# A nanobody against DNA gyrase subunit A

The target was DNA gyrase subunit A from Micrococcaceae, possibly a single domain of it.

Target sequence: MHESELQTKQEMMILEALVQAIDRREEVFDAIGSSENLDEANLRVSQLLGVGENCGRAVLDMQARRFTRDQRQILALHLEELRSKLSRAQ

Starting nanobody, numbered sequentially rather than by an antibody scheme: EVKLVESGGGLVQPGGSLRLSCAASGSNIRNMWMGWYRQTPGKQRDLVADITPLDETIYGDSVKGRFTISRDNTKNTVYLQMNSLKPEDTAVYYCYGFSVNMNEYWGQGTQVTVSS

All structures and binding outcomes here were predicted by computation, and none was measured in an assay.

## The CDR loops around target Lys9 and Met13

Judged against the starting design, p.Trp33Ser/p.Pro53Ile/p.Asn103Lys conferred diminished predicted binding. In CDR1, Trp33 had lain against target Lys9, Met12, Met13 and Leu86, whereas serine offered only a hydrogen bond to Lys9. Binder Ile53 kept proline's contact with target Met13 and added Glu16, position 103 stayed unengaged, and the pose shifted. Losing the broad indole surface was a plausible cause, though the swaps were not separated.

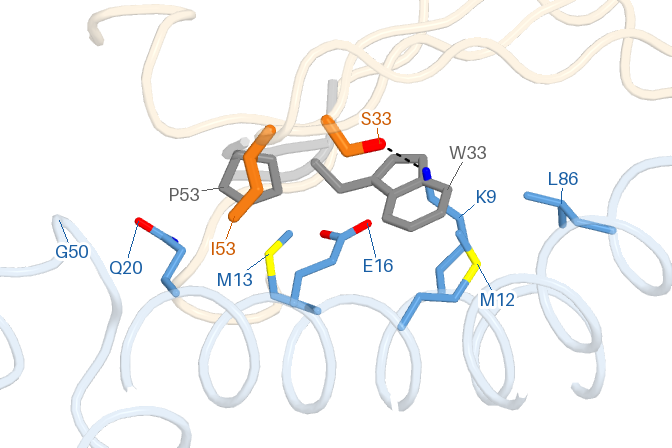
The p.Trp33Ser/p.Pro53Ile swaps, with old side chains in gray, new ones in orange, and target residues including Lys9, Met13 and Glu16 in blue. Dashes in these pictures mark polar contacts in a single prediction; a bond that most other predictions lack is treated as absent in the text.

The binder was changed by p.Trp33Phe, and severe impairment of predicted binding followed. The mutant could not be placed reliably on the target, leaving no new contacts to inspect. An aromatic ring alone apparently could not replace tryptophan, which is larger and carries a polar NH.

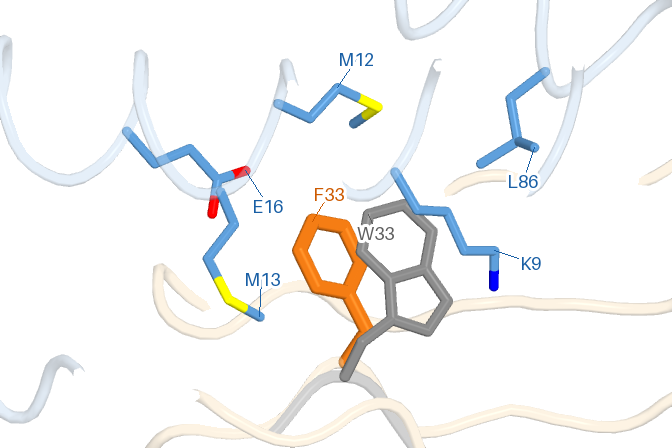
The p.Trp33Phe swap with target Lys9, Met12, Met13 and Leu86.

Against the target, p.Trp33Leu/p.Ser99Asp/p.Asn101Asp made for a worse predicted binder. Of tryptophan's partners, leucine retained only target Met13. In CDR3, Asp99 lost serine's faint touch on that methionine, while Asp101 formed a hydrogen bond to target Asn54. The new bond may have been too little to offset the reduced packing.

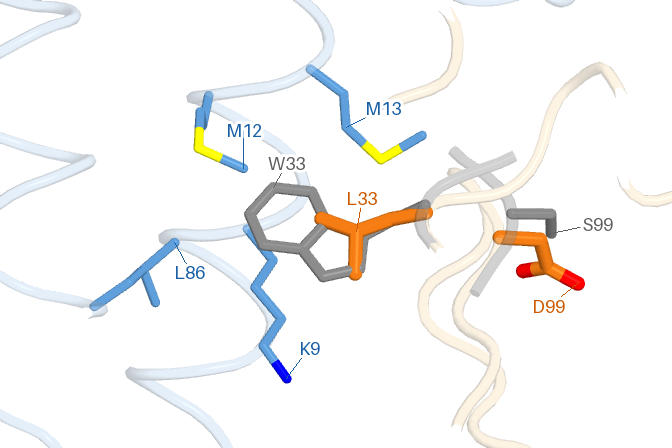
The p.Trp33Leu/p.Ser99Asp swaps with target Lys9, Met12, Met13 and Leu86.

After p.Met102Phe, the nanobody was expected to bind far more loosely. The CDR3 methionine had rested on target Leu6, Gln7 and Gln10, but the ring settled among Gln10, Met13, Ile14 and Asn54. Despite gains elsewhere, binder Tyr96 lost its hydrogen bond to target Lys9, and binder Pro53 left target Met13. Accommodating the ring may have disturbed the rest of this interface.

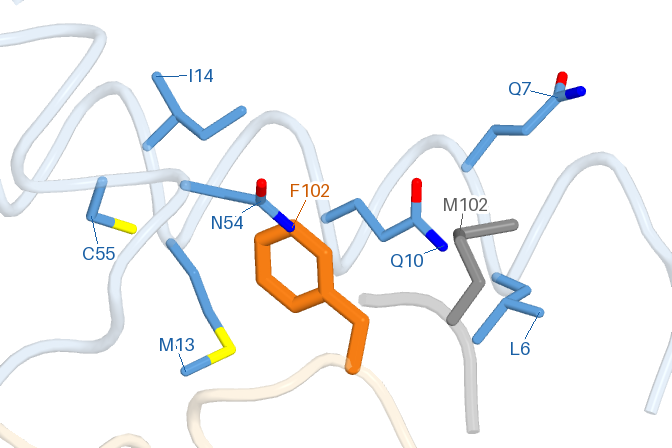
The p.Met102Phe swap with target Leu6, Gln10, Met13, Ile14 and Asn54.

Compared with the working design, still the starting sequence, p.Tyr96Glu conferred greatly diminished predicted binding. The CDR3 tyrosine had been hydrogen bonded to target Lys9. Glutamate could in principle pair with that lysine, but no dependable pose emerged, suggesting that a complementary charge was not sufficient.

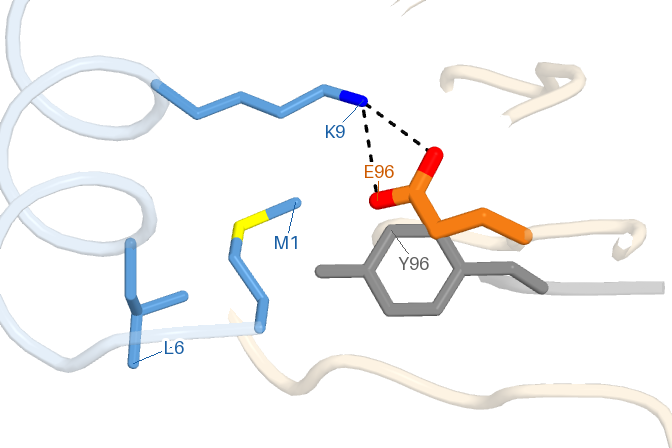
The p.Tyr96Glu swap with target Met1, Leu6 and Lys9.

## CDR2, CDR3 and the target helices

The binder was changed by p.Glu56Asn/p.Tyr59Ile/p.Met102Phe, and predicted binding was enhanced, making this the working design. In CDR2, position 56 traded a salt bridge with target Arg83 for a hydrogen bond to target Glu16. Binder Ile59 made a backbone hydrogen bond to target Ser87, which tyrosine had only grazed. Binder Phe102 again met target Gln10, Met13, Ile14 and Asn54. Since that swap had fared badly alone, one or both CDR2 swaps presumably made the difference.

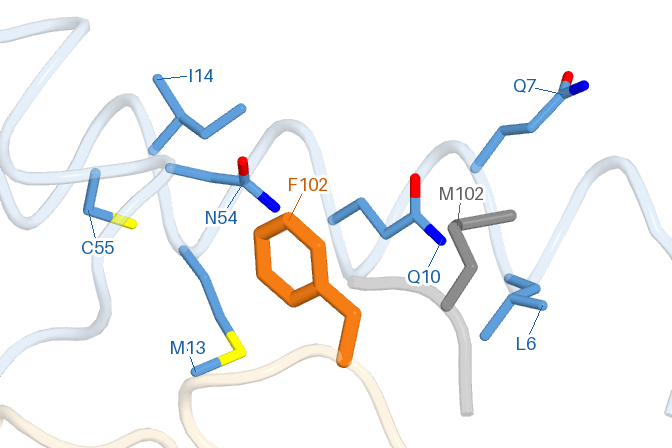
The p.Met102Phe swap of the triple mutant, with target Gln10, Met13, Ile14 and Asn54.

On this new background, p.Trp33Phe made for a much worse predicted binder. The smaller ring still lay against target Lys9, Met12 and Met13 but no longer reached Leu86. That modest change in contacts did not explain so large a drop, and the absence of a polar group on the ring may also have mattered.

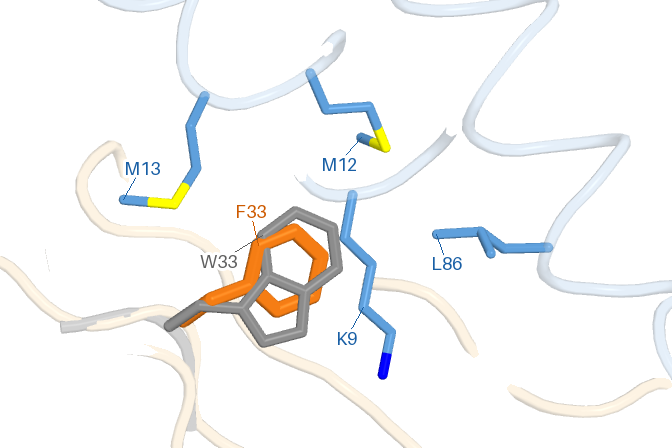
The p.Trp33Phe swap beside target Lys9, Met12, Met13 and Leu86.

After p.Asp50Glu/p.Ser99Leu/p.Glu104Phe, the nanobody was predicted to bind much more weakly, and its position on the target became uncertain. Binder Asp50 and Ser99 had just brushed target Lys9 and Met13, respectively, while binder Glu104 had leaned on target Leu6. Every swap added bulk, so crowding was possible, but none could be singled out.

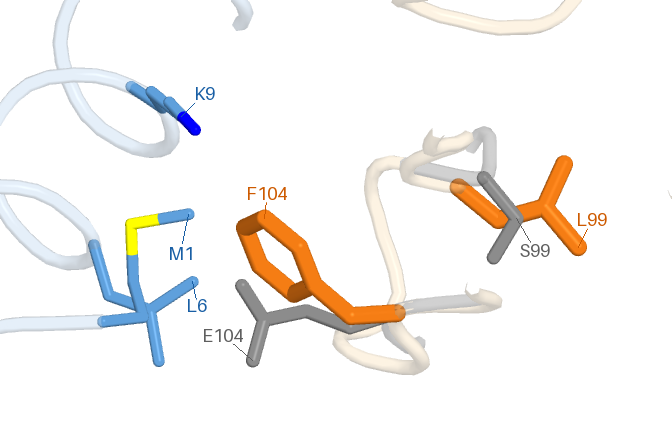
The p.Glu104Phe/p.Ser99Leu swaps laid onto the earlier design's pose, with target Met1, Leu6 and Lys9.

Judged against the working design, p.Phe98Ile conferred improved predicted binding and was carried forward. The CDR3 isoleucine kept contact with target Leu6, Lys9 and Met13 while giving up Gln10. Among other rearrangements, binder Asn31 and Leu54 picked up target Val51, and Leu54 regained target Gln20. A compact, branched side chain may have suited this largely aliphatic patch, letting the neighbouring loops settle.

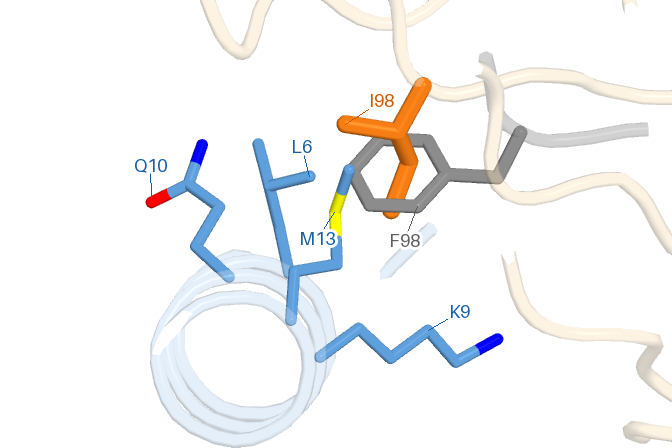
The p.Phe98Ile swap with target Leu6, Lys9, Gln10 and Met13.

The binder was changed by p.Asn56Ala/p.Ile58Pro/p.Phe102Val. The computed result was severe impairment, with no trustworthy pose. Alanine removed the amide that had bonded to target Glu16, proline constrained the backbone where isoleucine had met target Arg83 and Ser87, and valine replaced a ring spanning target Gln10, Met13, Ile14, Asn54 and Cys55. Any of these could have contributed.

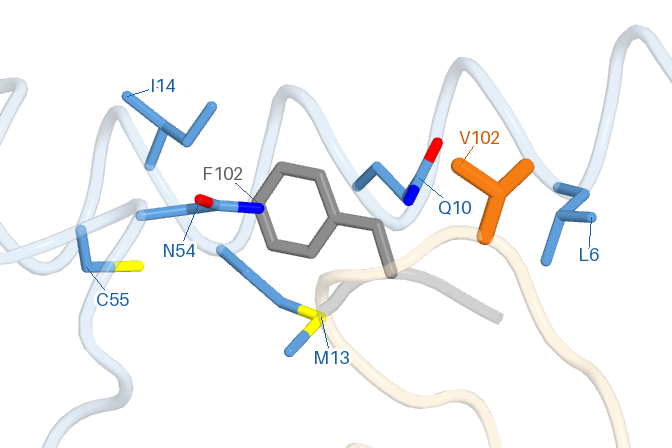
The p.Phe102Val swap with target Gln10, Met13, Ile14, Asn54 and Cys55.

Against the target, p.Pro53Tyr made for an essentially unchanged binder in the prediction, and proline was retained. The CDR2 proline had touched target Met13. Tyrosine instead lay against target Glu16 and Val51, with hydrogen bonds to Gln20 and the Ala17 backbone. Binder Asn31 and Leu54 both lost target Val51, so the new contacts may merely have replaced existing ones.

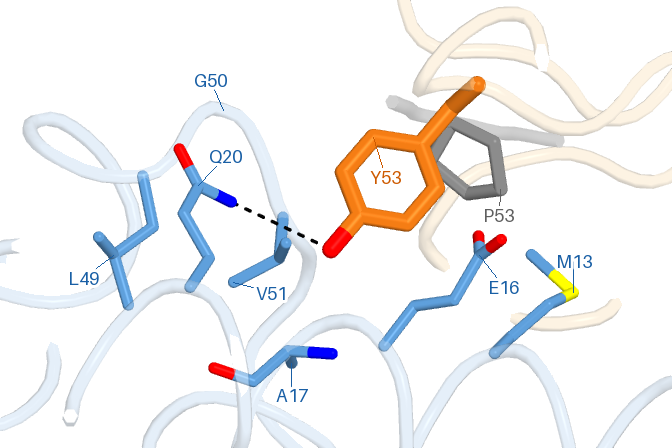
The p.Pro53Tyr swap with target Met13, Glu16, Ala17, Gln20 and Val51.

## The binder residues facing target Lys9

After p.Tyr96Asp, the nanobody was expected to bind about as before, and the swap was not adopted. A salt bridge to target Lys9 replaced tyrosine's hydrogen bond to that residue and its packing against target Met1 and Lys9, apparently an even trade. Glutamate had fared far worse here, but both side-chain length and the surrounding design differed.

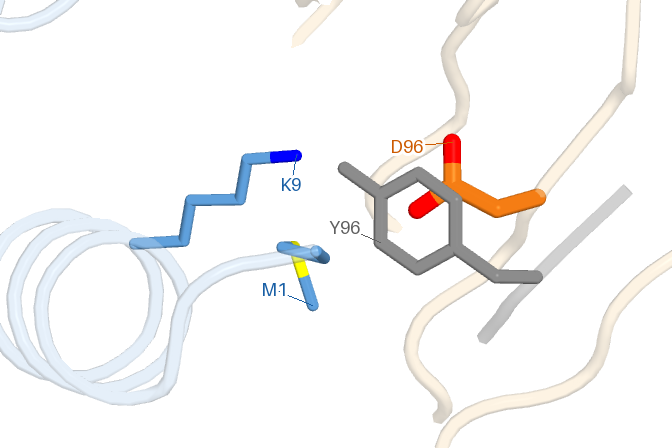
The p.Tyr96Asp swap with target Met1 and Lys9.

Relative to the working design, p.Trp33Glu conferred sharply diminished predicted binding. Glutamate kept target Met13, lost Lys9, Met12 and Leu86, and put a negative charge near target Glu16. Binder Thr52 also lost its hydrogen bond to that residue. Repulsion probably compounded the loss of packing.

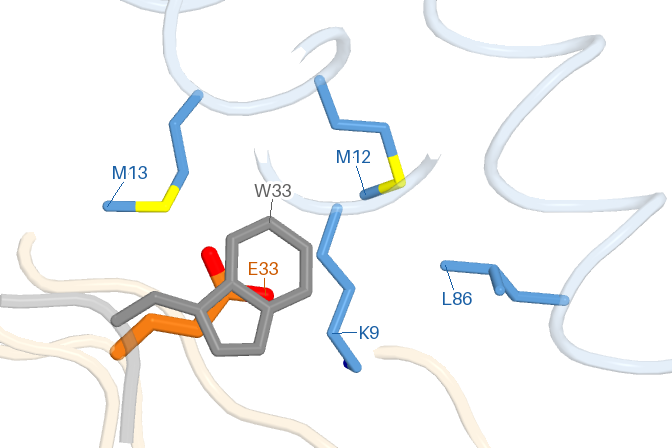
The p.Trp33Glu swap with target Lys9, Met12, Met13 and Leu86.

The binder was changed by p.Asn31Phe/p.Asp50Tyr/p.Ile59Tyr, and modelled binding was heavily impaired, with no convincing placement. In the working design, Asn31 had touched target Val51, Ile59 had made a backbone hydrogen bond to target Ser87, and Asp50 had by now formed a salt bridge with target Lys9. Either the added aromatic bulk or the lost charge could have been responsible.

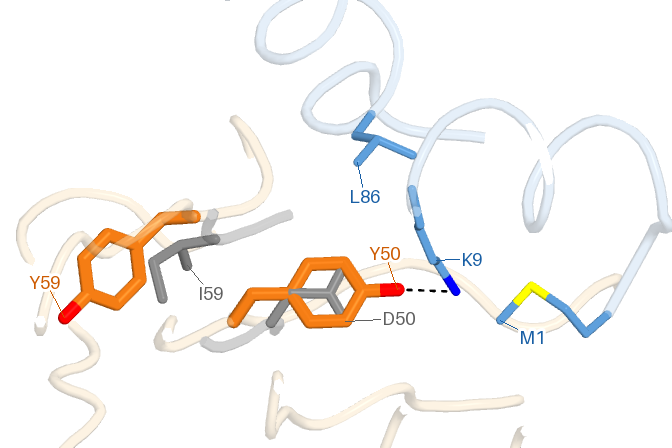
The p.Asp50Tyr/p.Ile59Tyr swaps with target Met1, Lys9 and Leu86.

Against the target, p.Asp50Ile made for a far worse predicted binder. The salt bridge to target Lys9 gave way to a marginal contact, and binder Trp33 came away from target Lys9 and Leu86. The aspartate may have helped hold the lysine where the indole could lie against it.

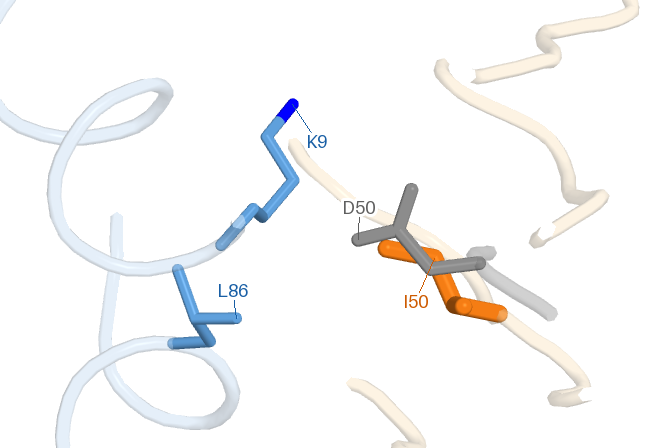
The p.Asp50Ile swap with target Lys9 and Leu86.

After p.Asp50Ser, the nanobody was predicted to bind far more loosely, and no reliable complex was obtained. Serine is small and polar, so bulk or hydrophobicity could hardly be blamed. Together with the isoleucine mutant, this pointed to a need for the negative charge opposite target Lys9.

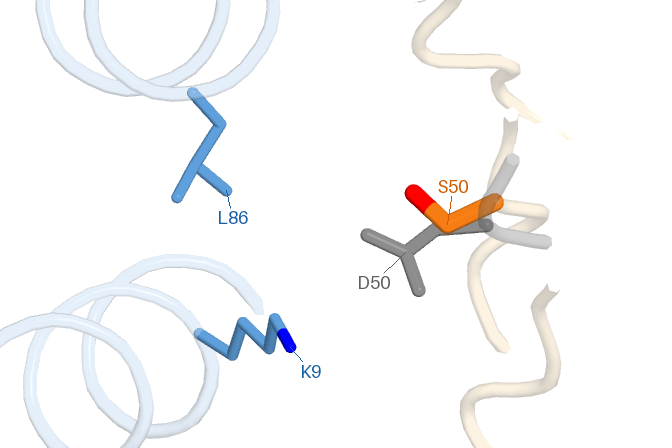
The p.Asp50Ser swap with target Lys9 and Leu86.

## CDR3 at target Asn54 and CDR1 at target Met13

Judged against the working design, p.Val100Ala conferred improved predicted binding and was kept. Alanine preserved the contact with target Gly52 and added a hydrogen bond between its own backbone and that of target Asn54. Next door, binder Asn101 gained packing against target Glu53 and a backbone hydrogen bond to Asn54. Trimming the branched side chain probably let the CDR3 main chain approach more closely.

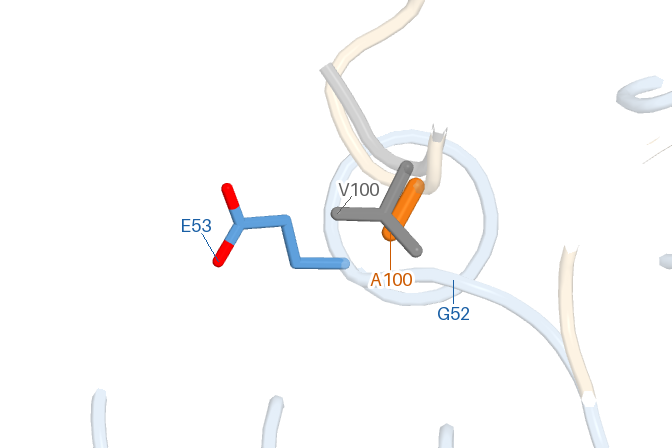
The p.Val100Ala swap with target Gly52 and Glu53.

The binder was changed by p.Phe102Asn, and predicted binding was impaired. Asparagine touched only target Gln10, giving up Met13, Ile14, Asn54 and Cys55 along with the backbone hydrogen bond to Gln10. The main-chain bond from binder Ala100 to target Asn54 also disappeared. In this setting, the ring seemed both to cover hydrophobic surface and to steady the loop.

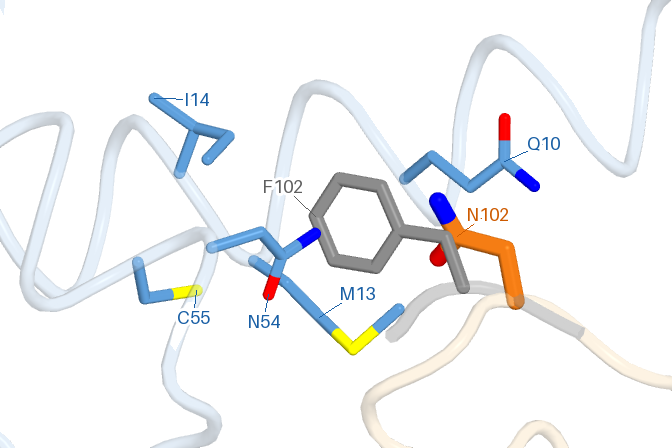
The p.Phe102Asn swap with target Gln10, Met13, Ile14, Asn54 and Cys55.

Against the target, p.Trp33Tyr made for a binder of about the same predicted strength, and tryptophan stayed. Tyrosine held target Lys9 and Met13 but not Met12 or Leu86, while binder Ile58 picked up target Met12. Since phenylalanine had fared much worse, a ring bearing a polar group may be what this site prefers. The contacts did not establish that, and the backgrounds differed.

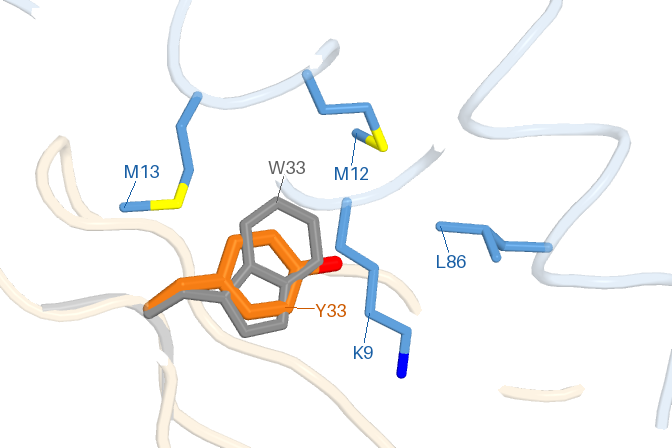
The p.Trp33Tyr swap with target Lys9, Met12, Met13 and Leu86.

## The whole interface

The best design carried p.Glu56Asn/p.Tyr59Ile/p.Phe98Ile/p.Val100Ala/p.Met102Phe. It was predicted to bind far better than the starting nanobody, and its interface was modelled with confidence.

Final sequence: EVKLVESGGGLVQPGGSLRLSCAASGSNIRNMWMGWYRQTPGKQRDLVADITPLDNTIIGDSVKGRFTISRDNTKNTVYLQMNSLKPEDTAVYYCYGISANFNEYWGQGTQVTVSS

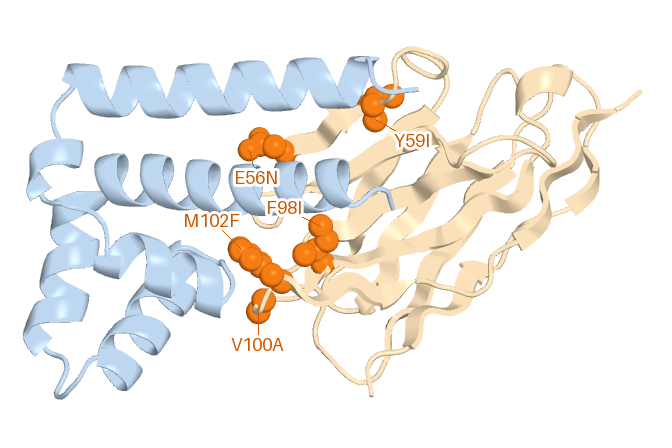
The final complex, with the target in pale blue, the binder in pale orange, and side chains that differ from the start as orange spheres.

The predictions favored a binder built around target Lys9 and Met13. On the binder, that meant tryptophan at 33, with tyrosine tolerated, aspartate at 50 to pair with the lysine, and tyrosine or aspartate at 96 as a further partner for it. In CDR3 they favored the smaller side chains of Ile98 and Ala100, with Phe102 lying between target Ile14 and Asn54. That ring entered successfully alongside binder Asn56, which bonded to target Glu16, and binder Ile59, but not alone.

The predictions disfavored phenylalanine or glutamate at binder position 33, an uncharged residue at 50, and asparagine in place of the ring at 102, as well as glutamate at 96 in the starting background. Mutants that enlarged several interface side chains at once also fared poorly, and the extra hydrogen bonds of binder Tyr53 brought no predicted gain.